A binder to this site on an orphan protein from Pseudoalteromonas faced a problem of mixed chemistry. A loop with exposed backbone and acidic side chains lay between helices bearing both leucines and lysines. Covering such a surface strips water from polar groups, a cost that has to be repaid through hydrogen bonds, paired charges and close packing. All structures and binding outcomes described here were computed by a structure prediction model, and none was measured experimentally.

The target sequence was: MSNQDITALKHAFTSDKLFYDDANFPRGFSRSGNFTLLEAEILENYGAILQALHKKTVQPSNDLQTQFVKTLQGEQEPSNAFEKAWLKYLKLTTNAARFHTVFGKSKSTGSEISYGRQIEEF

The starting design, a nanobody of 113 residues, was: EVQLVESGGGVVQPGGSLRLSCVASRILTDLSNMAWYRQTPGNQRDWLATIRAGGDTKYADSVKGRFTVSRDNAKNTVYLQMNSLRPEDTALYYCRDAPFNYWGQGTLVTVSS

Computed backbone of the complex, before any changes:
């Protein structure tokens, strides 16, 4: 497993949009107690492009973005800080119990998602 | 949290077939890409195949044409059909829920005469 330079990762995932998730982290990522400072920085400044790649609303434009998509598709294990931060965010936001409110982001469901969905008792 | 349980491993002769199953403890979402890996002692796990929620599949070159991955969403189960098995396919086979990095405990496949 290789460690990749954080500077190279920041260049590869450059984004002009901030990312936040008020439903799950109303005080932001850094104040939630769930993330290290680096993880919160990655999510705040790069989460929008990471989400877009995950949802396939954009195509990967470089090798590090291609690796990120392969990790999400199960073709390789997570190996860098961006992949690990995004997978941690997904685990924290998709293991929720039954939805109780409409989530106003990409998966808005009348009861919910999470995945959706998804209750654990079927 | 998701628990994954693989089954269907066993001993088979070269040229034979096995079907592996991976049962998930909860409904797999449209974010889940389910993958099969295998591992021999002392080596890294090798990716074999992925099936996405929509049914799209992708295979490693080493198994393309011999292995087929499928899923039954009603049963929360992913399958790996392995045909034309060779001794080098002997390994511990794992199922993974890729974006969430959940792994099963593995099921052993031994191909020998």
């Amino acid at each position: 497993m290789s460690n990749q330079d954080i500077t190279a990762l920041k260049h590869a995932f450059t984004s002009d949009k901030l990312f936040y998730d008020d439903a799950n982290f109303p005080r932001g990522f850094s104040r939630s107690g769930n993330f290290t400072l680096l993880e919160a920085e990655i999510l705040e400044n790069y989460g929008a492009i990471l989400q877009a790649l995950h949802k396939k609303t954009v195509q990967p434009s470089n090798d590090l973005q291609t690796q990120f998509v392969k990790t999400l598709q199960g073709e390789q294990e997570p190996s860098n800080a961006f992949e690990k931060a995004w997978l941690k965010y997904l685990k924290l936001t998709t293991n929720a119990a039954r939805f109780h409110t409409v989530f106003g982001k990409s998966k808005s469901t009348g009861s919910e998602i999470s995945y959706g969905r998804q209750i654990e008792e079927f | 949290e998701v628990q994954l349980v693989e089954s269907g491993g066993g001993v088979v002769q070269p040229g034979g077939s096995l079907r592996l199953s991976c049962v998930a403890s909860r409904i797999l979402t449209d974010l889940s890409n389910m993958a099969w890996y295998r591992q021999t002692p002392g080596n890294q796990r090798d990716w074999l195949a992925t099936i996405r929620a929509g049914g799209d599949t992708k295979y490693a070159d080493s198994v393309k044409g011999r292995f087929t991955v499928s899923r039954d969403n009603a049963k929360n189960t992913v399958y790996l059909q392995m045909n034309s098995l060779r001794p080098e396919d002997t390994a511990l086979y794992y199922c993974r829920d890729a974006p969430f990095n959940y792994w099963g405990q593995g099921t052993l496949v031994t191909v020998s005469s």

Numbering runs sequentially along each chain and follows no antibody scheme. At the start, binder N33, Y37, T50 and R96 hydrogen-bonded to the target backbone between L72 and Q76. Binder K58 and R45 formed salt bridges with target E75 and E77, while CDR3, the third binding loop, lay against target L90, K91 and T94. Each step was made from, and compared with, the best design up to that point, called the parent.

## Step 1: L31→I

The change L31→I in CDR1 left predicted binding about the same, and the parent was kept. The leucine had only grazed target H54 and T94, and the isoleucine grazed H54 alone. Rearranging a hydrophobic side chain evidently offered little to these polar neighbours.

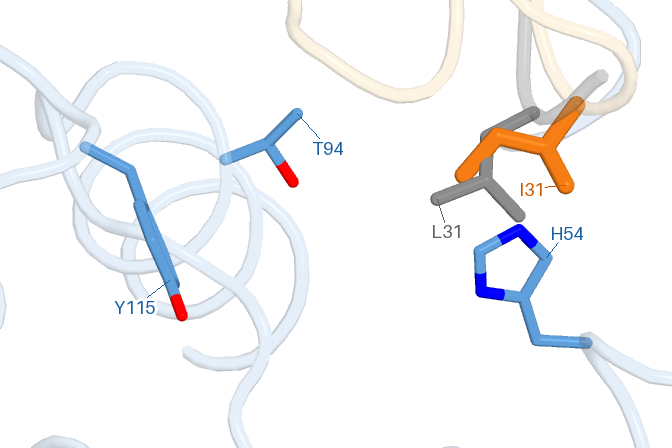
The L31→I change beside target H54, T94 and Y115, with the old side chain gray, the new one orange and target residues blue. Throughout, dashed lines are the polar contacts of just the one model drawn; the description keeps to bonds found in a majority of the models.

## Step 2: Y102→H

With Y102→H in CDR3, the design ranked lower and was set aside. The tyrosine had rested against target K91 and hydrogen-bonded to N95. The shorter histidine may have been unable to do both, although the variant could not be placed reliably enough to show this.

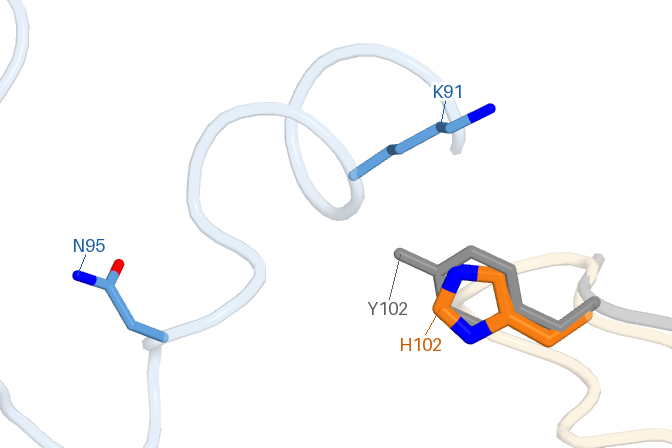
The Y102→H change with target K91 and N95.

## Step 3: R26→S + N33→D

The CDR1 pair R26→S + N33→D was predicted to be damaging and was dropped. Binder R26 had only brushed target T94 and N95, whereas binder N33 had hydrogen-bonded to the backbone of target L72 and lain against Q73. Aspartate lacks the amide with which asparagine donates a hydrogen bond, making N33→D the likelier cause. However, the changes were not separated, and the modelled complex was uncertain.

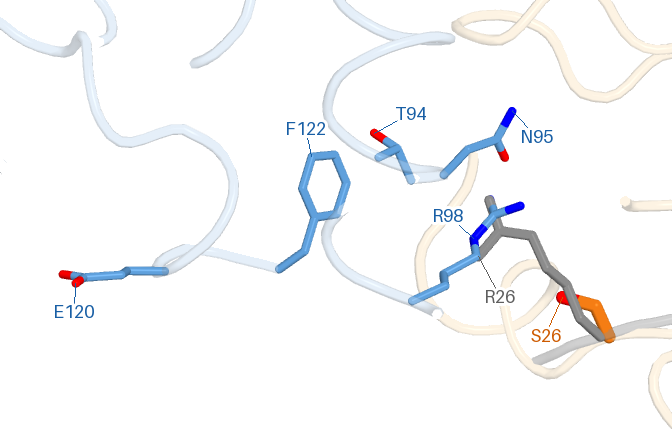
The R26→S change with target T94, N95, R98, E120 and F122.

## Step 4: R52→L

Predicted binding was stronger after R52→L in CDR2, and this design became the parent. The arginine had held its positive charge close to target K56. Leucine removed that likely repulsion and settled against target Q73. Binder K58 also gained a hydrogen bond to Q73, giving up its packing against target E75 but keeping the salt bridge.

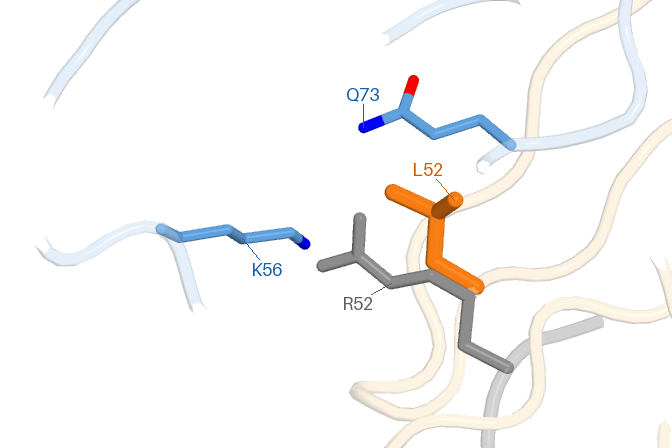
The R52→L change beside target K56 and Q73.

## Step 5: L28→I + L31→E

The combination L28→I + L31→E in CDR1 ranked higher and was carried forward. Binder position 28 had no persistent contact before or after. Binder L31, which in this parent lay against target H54, gave way to a glutamate that formed a salt bridge with target K55. That pairing, unavailable to the isoleucine of step 1, probably explained the gain, though it was not tested alone.

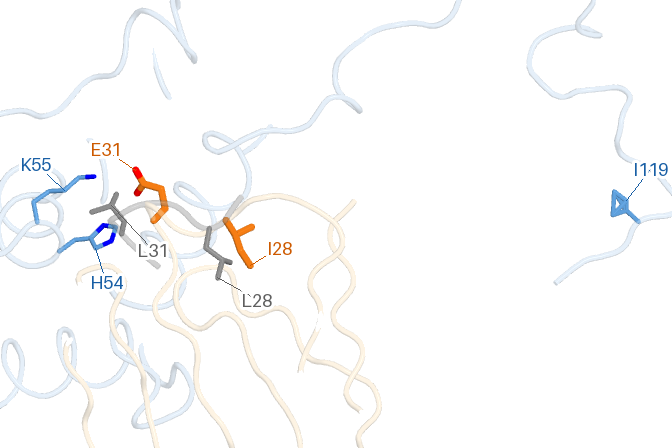
The L28→I + L31→E changes with target H54, K55 and I119.

## Step 6: K58→Q

In CDR2, K58→Q weakened predicted binding, so the lysine stayed. It had supplied a hydrogen bond to target Q73 and a salt bridge to E75, and the glutamine merely skimmed both residues. Binder Y37 also lost its packing against target G74. A polar side chain without the charge was apparently insufficient.

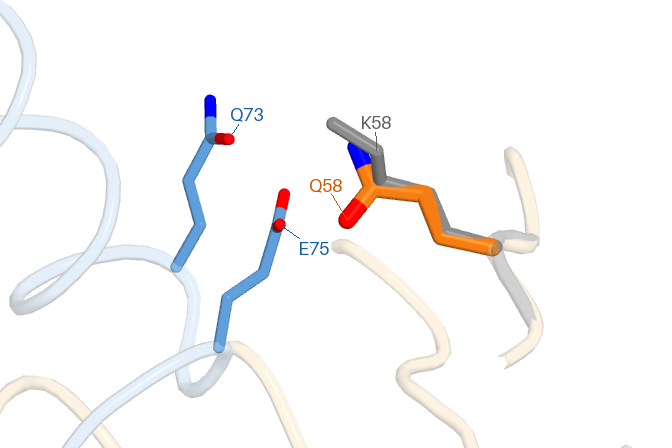
The K58→Q change with target Q73 and E75, the old binder superimposed on the new pose.

## Step 7: T50→D

The variant carrying T50→D in CDR2 ranked far lower and was discarded. The threonine had hydrogen-bonded to the backbone of target Q73. No dependable arrangement emerged for the variant, but a carboxylate cannot replace a hydroxyl as a donor, and burying it near backbone carbonyls and target E75 would probably be costly.

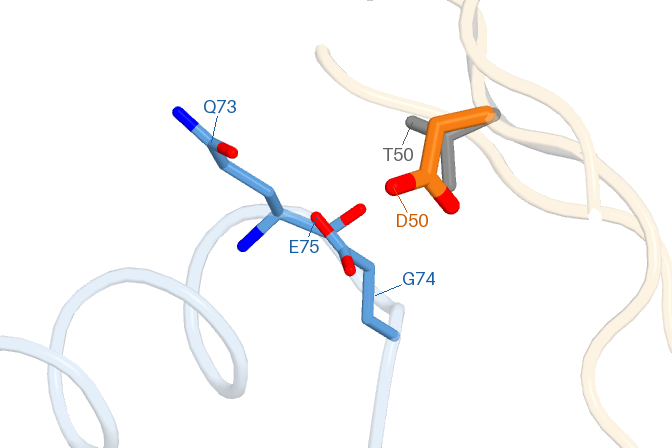
The T50→D change with target Q73, G74 and E75, the variant superimposed on the earlier design's pose.

## Step 8: E31→S + A98→N

Together, E31→S + A98→N made predicted binding much weaker, and neither was retained. Serine in CDR1 removed the charge that had paired with target K55. Binder A98 in CDR3 had sat at the edge of contact with target T71, L72, Q73, G74 and L87, where a larger polar residue may not have fitted. The variant's placement was unresolved, and either change could have caused the loss.

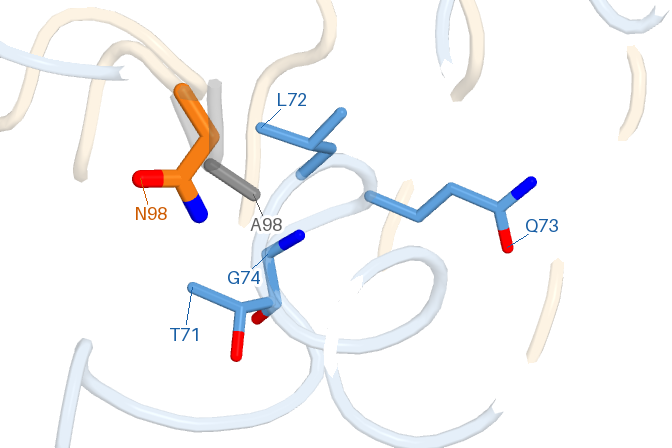
The A98→N change with target T71, L72, Q73 and G74.

## Step 9: K58→T

The change K58→T ranked below the parent and was rejected. The short threonine made only marginal contact with target E75, replacing neither the salt bridge there nor the hydrogen bond to Q73. Together with the glutamine result, this suggested that the position needed both reach and positive charge.

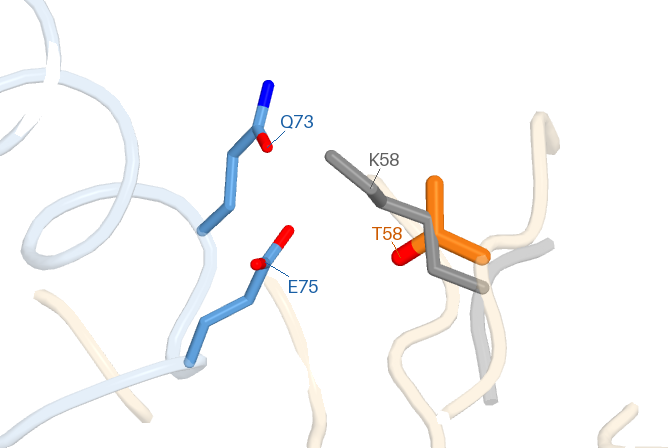
The K58→T change beside target Q73 and E75.

## Step 10: R96→H

In CDR3, R96→H was predicted to be tolerated without advantage, leaving the parent in place. The arginine's hydrogen bond to the backbone of target Q76 disappeared, and the histidine scarcely reached G74. Meanwhile binder P99, whose contacts had loosened since the start, packed against target L72 and L90, perhaps offsetting the loss.

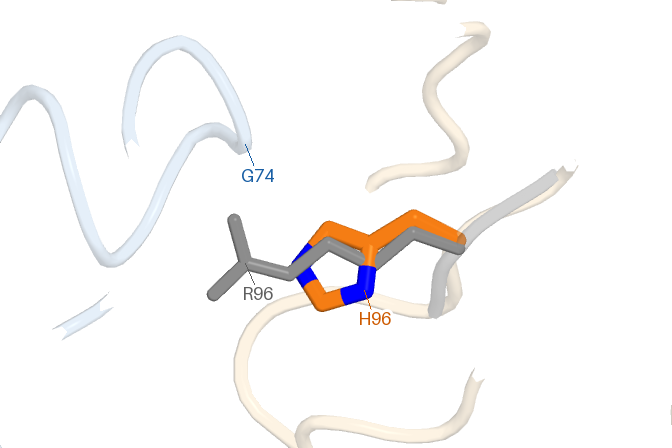
The R96→H change with target G74, the old binder superimposed on the new pose.

## Step 11: P99→L

The CDR3 change P99→L was predicted to be advantageous and gave the next parent. Proline had made only light contact with target L72, L87 and L90, whereas leucine packed against L72. The binder shifted, and its K58 came to rest against target Q73. Leucine's longer hydrophobic side chain or its freer backbone could have allowed a better fit.

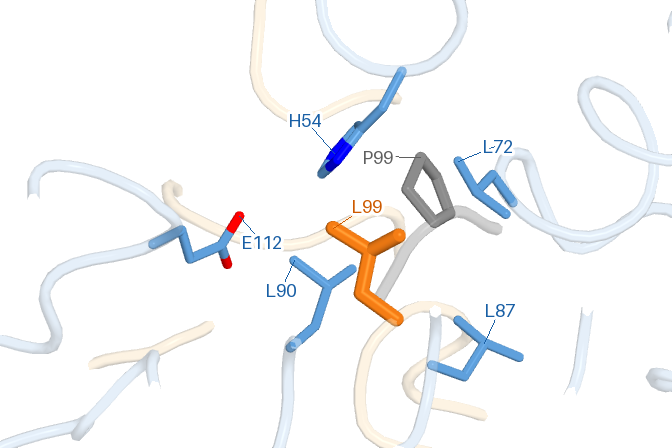
The P99→L change with target H54, L72, L87, L90 and E112.

## Step 12: S32→N + G54→D

After S32→N + G54→D, the ranking was essentially unchanged, and the pair was not adopted. Binder position 32 in CDR1 remained without a stable contact, while D54 in CDR2 formed a salt bridge with target K56 where glycine had offered none. As the pose moved, binder L99 gained packing against target L87 and L90, and binder N33 lost its packing against target Q73. A new salt bridge thus did not guarantee a net gain.

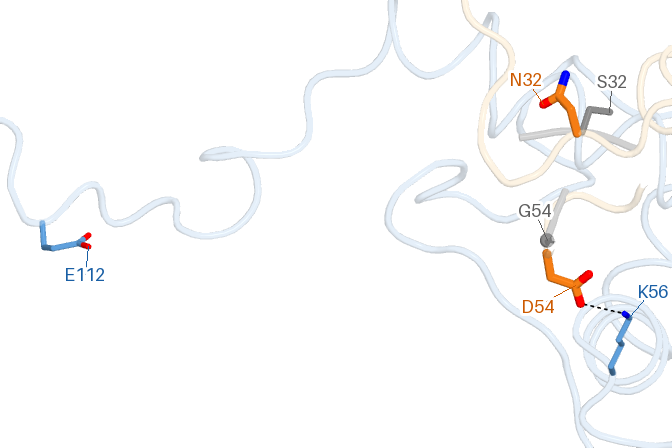
The S32→N + G54→D changes with target K56 and E112.

## Step 13: I28→F + G54→D

Predicted binding was stronger with I28→F + G54→D, and both were kept. Binder I28 had only brushed target A96, but the phenylalanine lay against target R98 and R117, whose flat cationic groups suit an aromatic ring. In the altered pose, binder D54 and D56 both paired with target K56, and binder E31 with target R98. Binder N33 and A35 lost their packing against target Q73 and G74. Comparison with step 12 pointed toward the phenylalanine, although neither change was isolated.

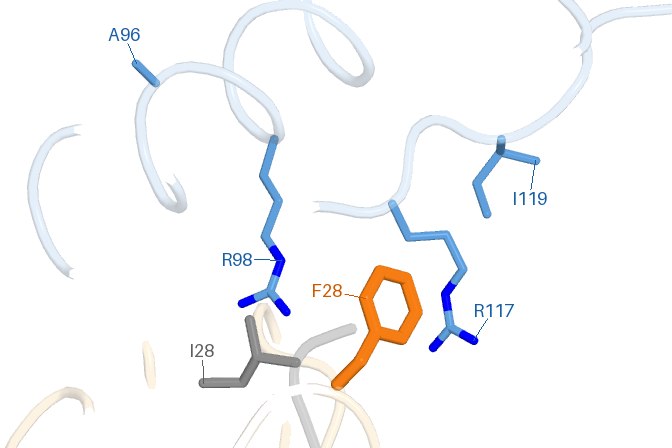
The I28→F change with target A96, R98, R117 and I119.

## Step 14: D30→N

The CDR1 change D30→N ranked about level with the parent, which was retained. The aspartate had formed a salt bridge with target R117, and the asparagine found no lasting partner. That bridge seemed to contribute little, as is common for charge pairs exposed to water.

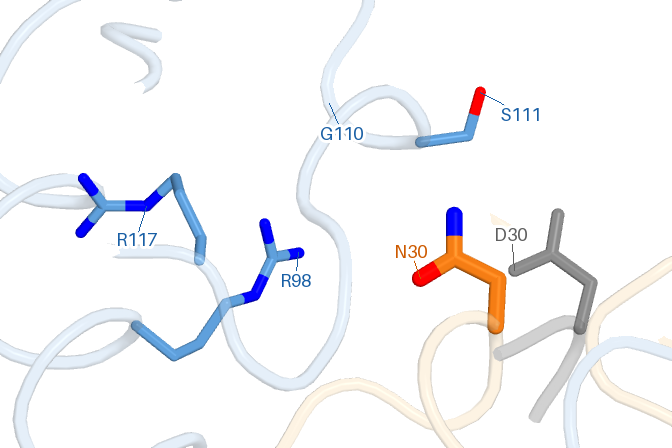
The D30→N change with target R98, G110, S111 and R117.

## Step 15: L52→I

In CDR2, L52→I was predicted to be damaging and was not kept. Both isomers lay against target Q73, so the local contact did not explain the result. The binder moved, however, and its E31 exchanged target R98 for H54 and K55. Isoleucine's branching nearer the backbone may have disturbed the fit.

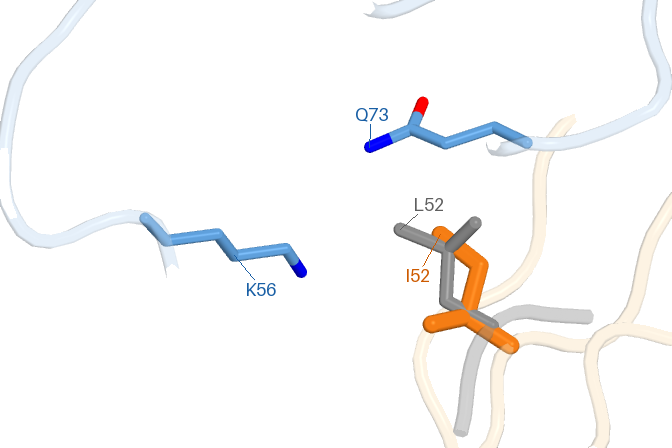
The L52→I change beside target K56 and Q73.

## Step 16: R96→Y

With R96→Y in CDR3, the design ranked higher and replaced the parent. Tyrosine gave up the arginine's hydrogen bond to the backbone of target Q76, but kept its packing against E77 and added G74. The large ring may have covered the loop as the smaller histidine could not.

The pose also changed. Binder T29 hydrogen-bonded to target T94, and binder E31 left target R98 for H54 and K55, while binder L99 and F100 lost packing against target L72 and L90, respectively. The same E31 switch had accompanied a loss in step 15, so it was unlikely to explain the gain alone.

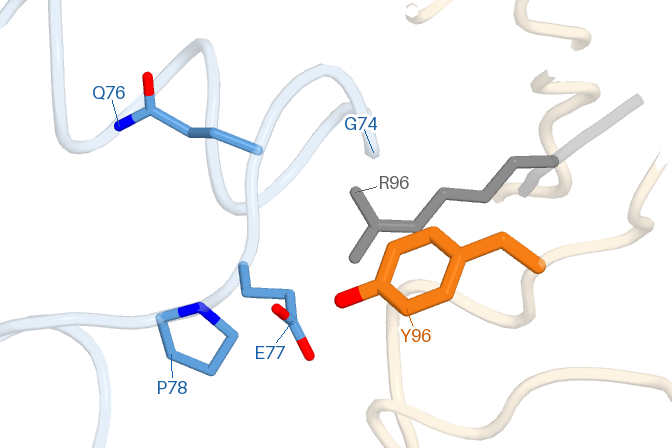
The R96→Y change with target G74, Q76, E77 and P78.

## Step 17: F28→Y + D30→F

The CDR1 pair F28→Y + D30→F made no appreciable difference to predicted binding, and the parent stood. Neither old residue still had a persistent contact, whereas the new tyrosine met target F99 and the new phenylalanine met target N95. In the shifted pose, binder E31 abandoned target H54 and K55 for the backbone of N95 and A96, and binder T29 lost its bond to target T94. The gains and losses appeared to cancel.

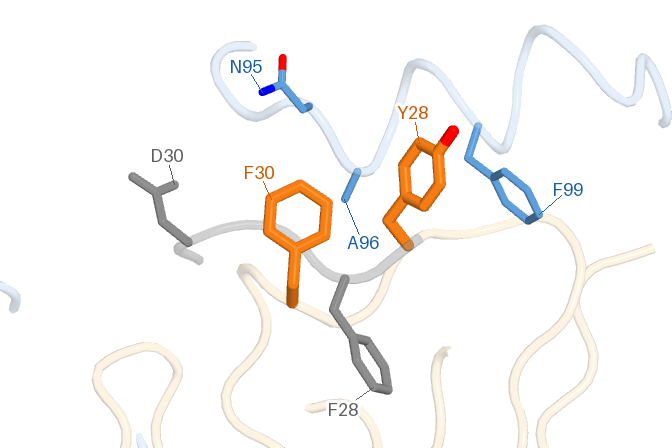
The F28→Y + D30→F changes with target N95, A96 and F99, the old binder superimposed on the new pose.

## Step 18: I27→M

The change I27→M in CDR1 was predicted to be tolerated, but brought no gain and was not adopted. Isoleucine had rested against target A96, and methionine held no regular contact, suggesting that this small hydrophobic patch mattered little.

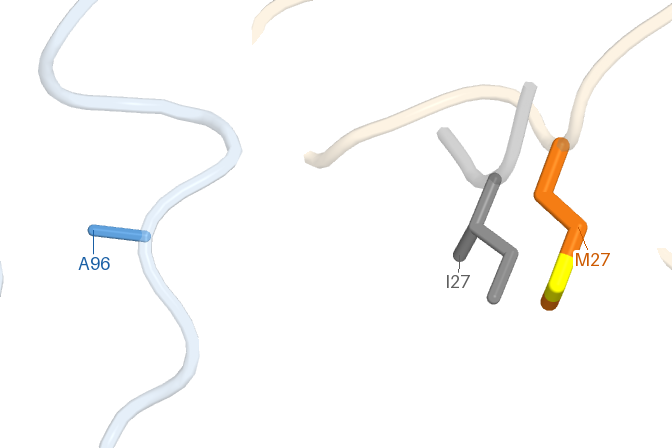
The I27→M change beside target A96.

## The resulting design and what the site favored

The best design was that of step 16, which ranked far higher than the start and had a confidently predicted interface. It carried L28→F (by way of isoleucine), L31→E, R52→L, G54→D, R96→Y and P99→L.

Its sequence was: EVQLVESGGGVVQPGGSLRLSCVASRIFTDESNMAWYRQTPGNQRDWLATILADGDTKYADSVKGRFTVSRDNAKNTVYLQMNSLRPEDTALYYCYDALFNYWGQGTLVTVSS

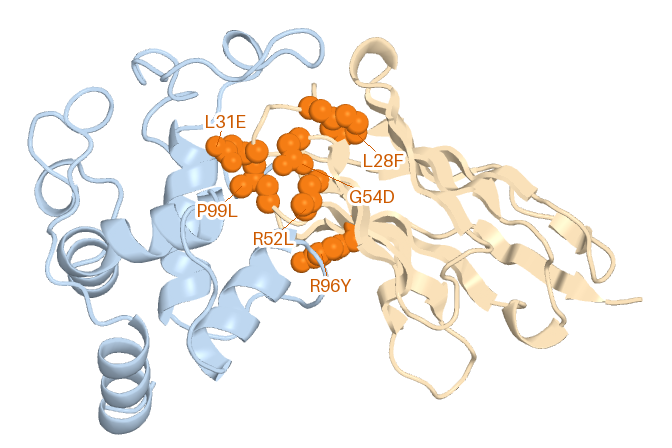
The whole final complex, with the target pale blue, the binder pale orange and side chains that differ from the start as orange spheres.

The predictions favored neutral hydrogen-bonding residues against the target backbone from L72 to Q76, supplied by binder N33, Y37 and T50. Around them, they favored leucine at binder position 52 against target Q73, tyrosine at 96 over target G74 and E77, and leucine at 99, which ended against target L90 and K91. Binder W47, F100 and W103 added aromatic packing, although these, like Y37, were never varied.

The preferred charges complemented their immediate neighbours. The clearest case was lysine at binder position 58 opposite target E75. Glutamate at 31 opposite target K55 and aspartate at 54 opposite target K56 were supported only in combination with other changes. The same held for binder F28, whose contacts did not persist, while binder positions 27 and 30 appeared permissive.

The predictions argued against a positive charge or isoleucine at binder position 52, neutral replacements for K58, and histidine at 102. Paired changes also cast suspicion on aspartate at 33 and on enlarging the binder's small A98. Of the single changes, the one most clearly to avoid was aspartate at binder position 50, facing the target's backbone.